# Fitting a nanobody to an acidic face of a general stress protein

How can a binder cover a surface that is both charged and greasy? This site on a general stress protein from Bacillales combines a helix rich in carboxylates, exposed hydrophobic side chains and a neighbouring strand. Burying hydrocarbon is favorable, but polar groups stripped of water need new partners.

All structures and binding outcomes here are computational predictions, and none comes from an experiment.

Target sequence: MTPIVKVYSNDEEIEVNINTLKDQQINAKDVFVLSHDPDRTERIVNQTEVSGINYNRSTVGDEVAKQGSQLREKLQALSISEEDSYEYEELMDQGKVLLIVTDSRARDVL

Starting nanobody: DVQLVESGGGLVQAGGSLRLSCAASGFTGGSLFLYWGRQAPGKGREWVSFIGARRGDPAYASSVKGRFTISRDNAKNTLYLQMNNLKPEDTALYYCAKREYHNGILSEKSWGQGTQVTVSS

Numbering is sequential along each chain, without an antibody scheme. Residues belong to the nanobody unless marked as the target's. The starting nanobody is the first working design, and each new design is built on and compared with the current one.

## Design 1: Phe33Met/Gly52Tyr/Ile105Tyr

Phe33Met/Gly52Tyr/Ile105Tyr is predicted to boost binding and becomes the working design. In CDR1, Phe33 lies against target Glu87, Glu90 and Leu91, whereas methionine meets target Tyr86 and Glu87. In CDR2, Tyr52 adds packing against target Tyr86 and Glu90 and a hydrogen bond to target Glu89. In CDR3, Tyr105 extends isoleucine's contact with target Lys6 to target Val5. Broader coverage may explain the gain, but no single mutation can be credited.

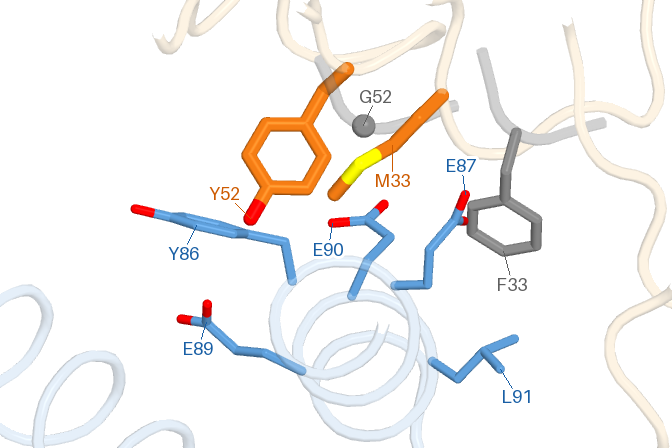
Phe33Met and Gly52Tyr near target Tyr86, Glu87 and Glu90, with old side chains gray, new ones orange and target residues blue. These views use one predicted model apiece and draw its polar contacts as dashes; a bond that most other predictions lack is treated as absent in the text.

## Design 2: Arg99Asn/Gly104Asn

With Arg99Asn/Gly104Asn, predicted binding is weaker, so the working design stands. In CDR3, Asn99 exchanges a salt bridge to target Asp84 for a hydrogen bond to target Glu87. Asn104 keeps glycine's backbone hydrogen bond to target Val7 and even adds contacts, making the lost positive charge the likelier cause.

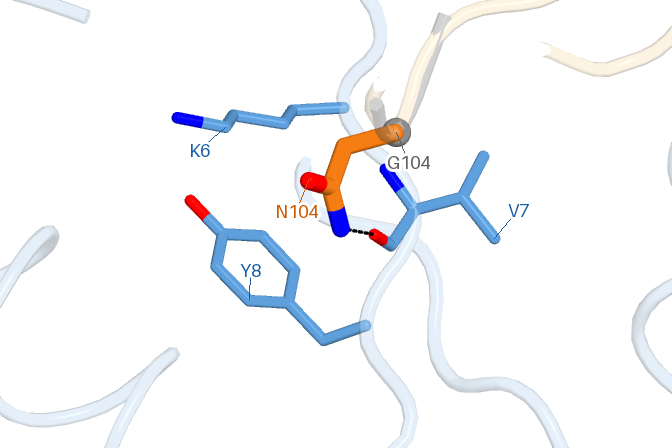
Gly104Asn beside target Lys6, Val7 and Tyr8.

## Design 3: Met33Arg/Arg54Thr/Gly104Asp

Met33Arg/Arg54Thr/Gly104Asp is predicted to bind far worse and is dropped. Beforehand, Met33 and Arg54 rest on the target helix while Gly104 pairs with the strand. The mutant cannot be placed reliably, so its contacts are unknown. An added carboxylate near an acidic target is one possible liability.

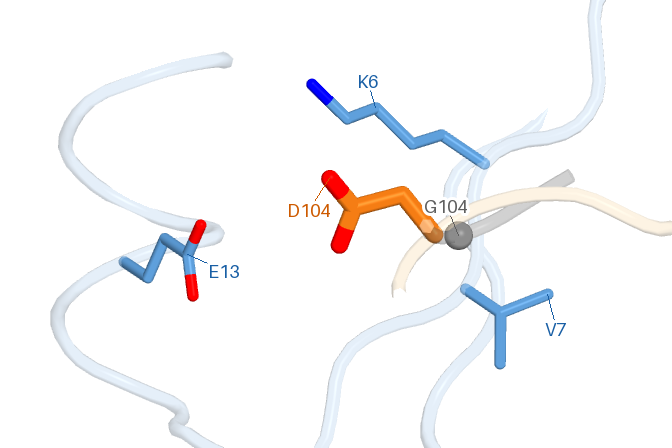
Gly104Asp with target Lys6, Val7 and Glu13.

## Design 4: Leu32Ser/Tyr52Met

Leu32Ser/Tyr52Met leaves predicted binding about the same and is not adopted. Serine gives up leucine's contacts with target Glu87 and Leu91. Met52 still touches target Tyr86 but lacks the hydrogen bond to target Glu89. Those lost interactions appear dispensable here.

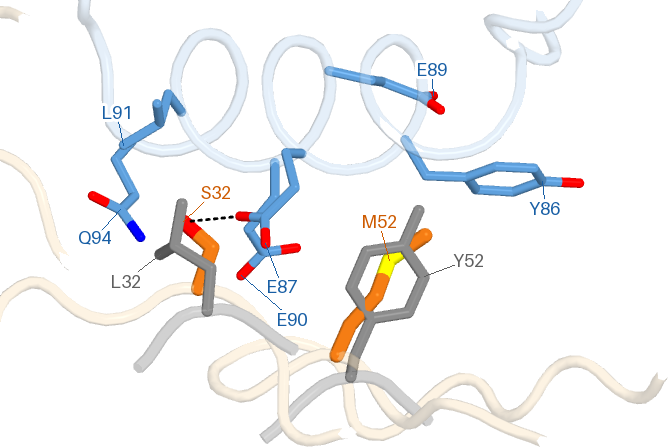
Leu32Ser and Tyr52Met near target Tyr86, Glu89 and Leu91.

## Design 5: Leu34Met/Arg99Lys/Tyr101Leu

Predicted binding is stronger with Leu34Met/Arg99Lys/Tyr101Leu, the new working design. Where arginine pairs only with target Asp84, Lys99 bridges target Glu83 and Asp84 and lies along Glu87. Leu101 preserves tyrosine's contacts with target Val7 and Leu91, offering pure hydrocarbon to a nonpolar patch. Either change could help. Position 34 makes no lasting target contact before or after, though an indirect effect is possible.

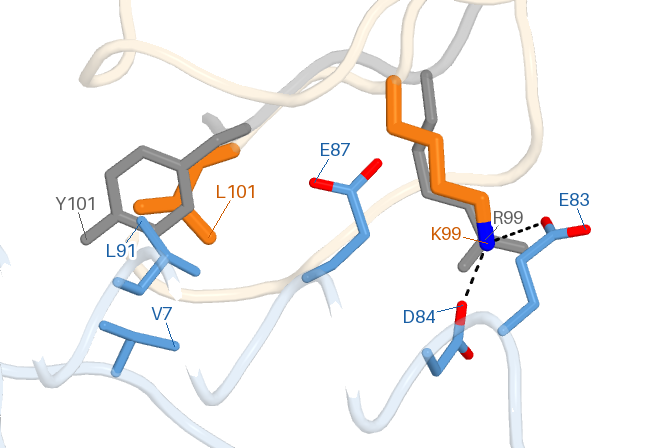
Arg99Lys and Tyr101Leu with target Val7, Glu83, Asp84 and Leu91.

## Design 6: Gly104Asp/Leu106Lys

Gly104Asp/Leu106Lys is predicted to diminish binding greatly and is discarded. Gly104 normally bonds to the target strand, and Leu106 nestles against target Asp84, Glu87 and Tyr88. No dependable arrangement emerges for the mutant. Burying charge at these close contacts may be costly, even for lysine near acids.

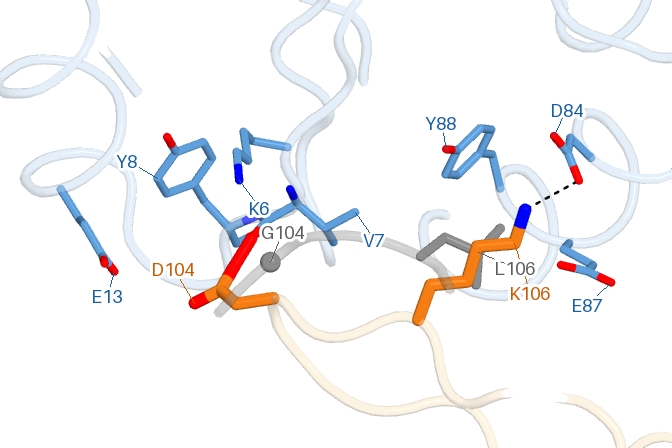
Gly104Asp and Leu106Lys near target Val7, Asp84 and Tyr88.

## Design 7: Asn103Glu/Tyr105Gln/Lys109Arg

Asn103Glu/Tyr105Gln/Lys109Arg is predicted to bind much worse and is set aside. Tyr105 covers target Val5 and Lys6 and hydrogen bonds to the backbone of target Leu110, whereas glutamine only grazes the strand. Position 103 stays peripheral, and Arg109 keeps the salt bridge to target Glu83. Losing the ring is a plausible cause, although the added acid may also matter.

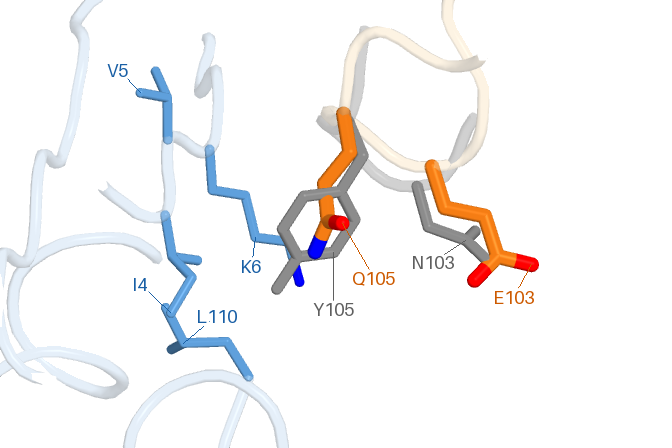
Tyr105Gln and Asn103Glu beside target Val5, Lys6 and Leu110.

## Design 8: Tyr35Arg/Arg55Tyr

For Tyr35Arg/Arg55Tyr, predicted binding is far weaker, and neither mutation is kept. Arg35 gains a salt bridge to target Glu83 but loses tyrosine's hydrogen bond to target Glu87. Tyr55 still touches target Asp93, without arginine's salt bridges to it and to target Glu89. A new ion pair apparently cannot repay the losses along the helix.

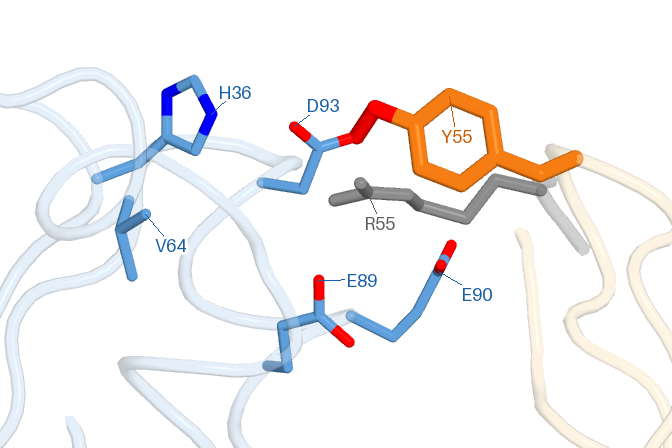
Arg55Tyr near target Glu89, Glu90 and Asp93.

## Design 9: Ser31Asn/Met33Ile/Leu106Tyr

Ser31Asn/Met33Ile/Leu106Tyr is predicted to diminish binding sharply and is dropped. Position 31 loses its backbone hydrogen bond with target Gln94, and branched Ile33 no longer reaches target Tyr86. Tyr106 keeps target Tyr88 but trades target Asp84 and Glu87 for Leu91. The nanobody shifts, suggesting that the new shapes fit the original seating poorly.

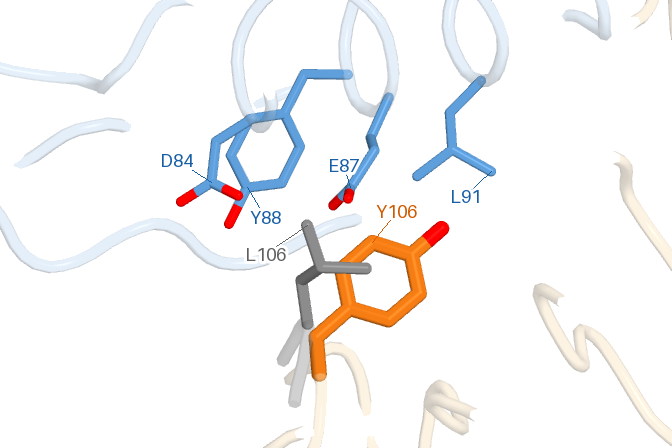
Leu106Tyr among target Asp84, Glu87, Tyr88 and Leu91.

## Design 10: Tyr35Thr/Tyr52Arg

Predicted binding is essentially unchanged by Tyr35Thr/Tyr52Arg, so the working design stays. The hydrogen bond from position 35 moves from target Glu87 to Glu83. Arg52 forms a salt bridge with target Glu89 but also approaches target Arg72, so attraction and repulsion may cancel.

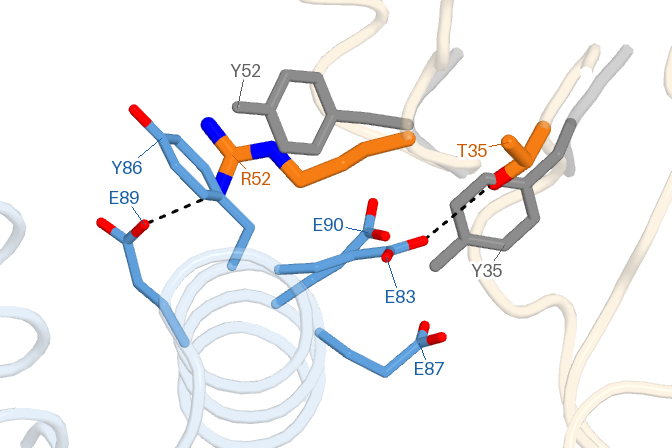
Tyr35Thr and Tyr52Arg with target Glu83, Tyr86, Glu87 and Glu89.

## Design 11: Leu32Glu/Leu101Gly/Tyr105Phe

Leu32Glu/Leu101Gly/Tyr105Phe is predicted to bind far worse and is discarded. Glu32 leaves target Leu91, Gly101 loses target Val7 and Leu91, and the nanobody moves. Phe105 retains the strand packing but has no hydroxyl for target Leu110. Since Design 4 tolerates losing the Leu32 contacts, removing Leu101's side chain is a leading suspect.

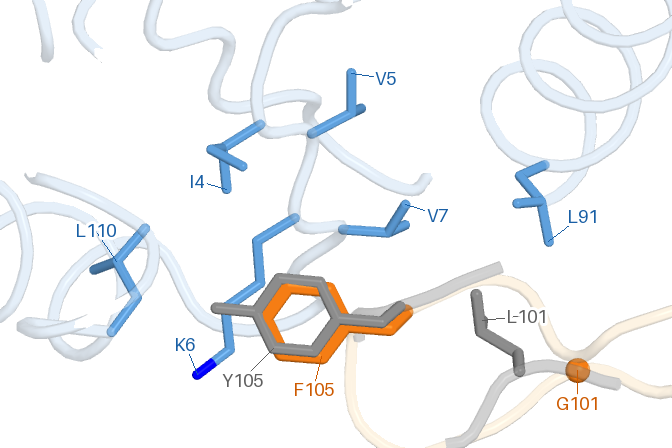
Leu101Gly and Tyr105Phe near target Val5, Val7, Leu91 and Leu110.

## Design 12: Leu101Trp/Leu106Lys

With Leu101Trp/Leu106Lys, predicted binding is much weaker, so both leucines stay. Together they cover target Val7, Tyr88 and Leu91. The mutant's placement is too uncertain to interpret. Tryptophan may be too bulky, and Leu106Lys, shared with Design 6, again falls under suspicion.

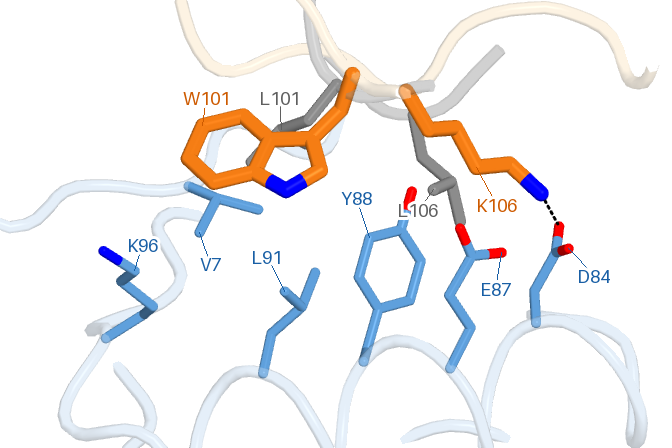
Leu101Trp and Leu106Lys with target Val7, Tyr88 and Leu91.

## Design 13: Tyr35His/Arg54Thr/Arg55His

Tyr35His/Arg54Thr/Arg55His is predicted to diminish binding and is not kept. His35 preserves the hydrogen bond to target Glu87, and Thr54 the backbone bond to target Glu90. His55, however, replaces arginine's salt bridges with a hydrogen bond to target Asp93. Removing positive charge from CDR2 probably reduces attraction to the helix.

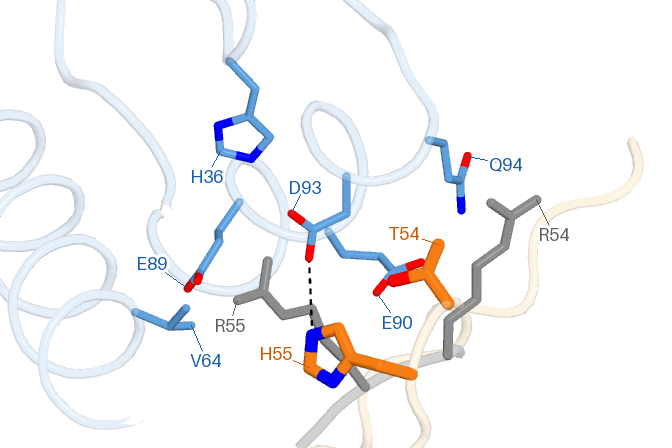
Arg54Thr and Arg55His beside target Glu89, Glu90, Asp93 and Gln94.

## Design 14: Ser31His/Tyr105Ile/Lys109Tyr

Ser31His/Tyr105Ile/Lys109Tyr is predicted to bind worse, leaving the working design in place. His31 loses the backbone bond with target Gln94, and Ile105 gives up target Val5 and Leu110. Tyr109 offers target Glu83 a hydrogen bond instead of a salt bridge. Any of these could contribute.

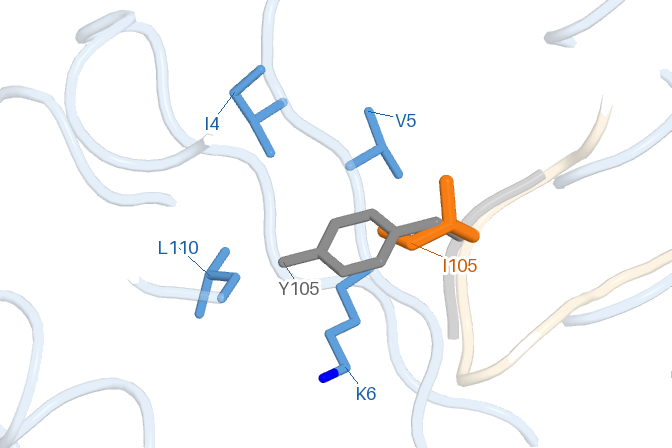
Tyr105Ile near target Val5, Lys6 and Leu110.

## Design 15: Arg55Leu/Asn103Thr/Lys109Arg

Predicted binding is weaker for Arg55Leu/Asn103Thr/Lys109Arg, which is set aside. None of the new residues holds a stable target contact. Asn103 only brushes target Lys6 anyway, so the likelier costs are the salt bridges from Arg55 to target Glu89 and Asp93 and from Lys109 to target Glu83.

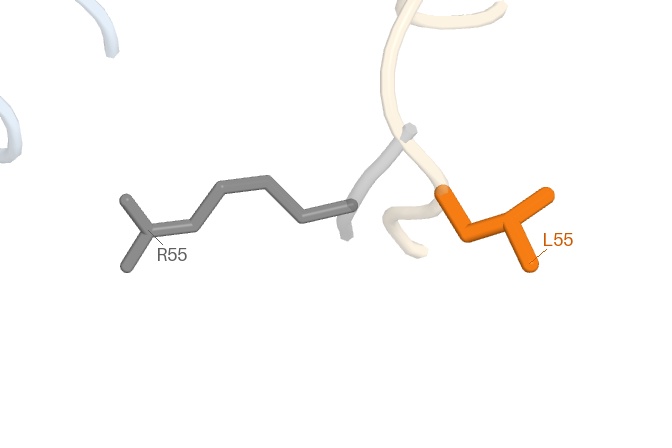
Arg55Leu, with the old binder laid onto the new pose.

## Design 16: Tyr52Gly/His102Asp

Tyr52Gly/His102Asp is predicted to bind better and is carried forward. Gly52 gives up target Tyr86, which Phe50 now contacts, while Met33 gains target Glu90. Removing the ring may let its neighbours settle against the helix. Position 102 has no persistent target contact in either form, so the contacts leave its role unexplained.

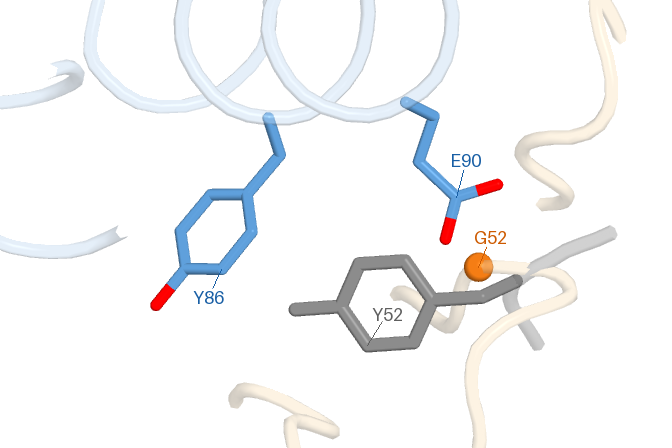
Tyr52Gly beside target Tyr86 and Glu90.

## What this target wants from a binder

Design 16 is the best overall and is predicted to bind far better than the start, with a confidently modelled interface. It carries Phe33Met/Leu34Met/Arg99Lys/Tyr101Leu/His102Asp/Ile105Tyr.

Final sequence: DVQLVESGGGLVQAGGSLRLSCAASGFTGGSLMMYWGRQAPGKGREWVSFIGARRGDPAYASSVKGRFTISRDNAKNTLYLQMNNLKPEDTALYYCAKKELDNGYLSEKSWGQGTQVTVSS

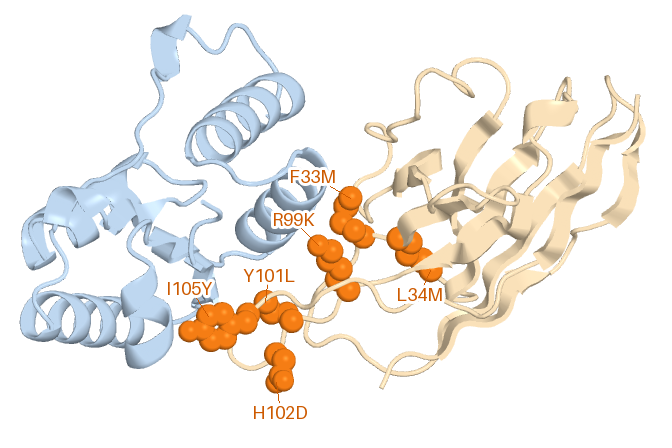
The final complex, with the target pale blue, the binder pale orange and side chains that differ from the start as orange spheres.

The predictions favor a CDR3 that spans strand and helix. Leucines at 101 and 106 cover target Val7, Tyr88 and Leu91, the Gly104 backbone pairs with target Val7, and Tyr105 supplies a ring for the strand and a hydroxyl for target Leu110.

Along the helix, they favor flexible, nonpolar Met33, a hydrogen bond donor such as Tyr35, and lysines at 99 and 109 facing target Asp84 and Glu83. Keeping CDR2 positive also seems useful, although Arg55's salt bridges do not persist in the final model. Position 52 needs no large side chain.

The predictions disfavor designs that put charge at 104 or 106, greatly resize the CDR3 leucines, remove the ring at 105 or strip cations from beside the acids. Because every mutation is tested in combination, these preferences remain inferences.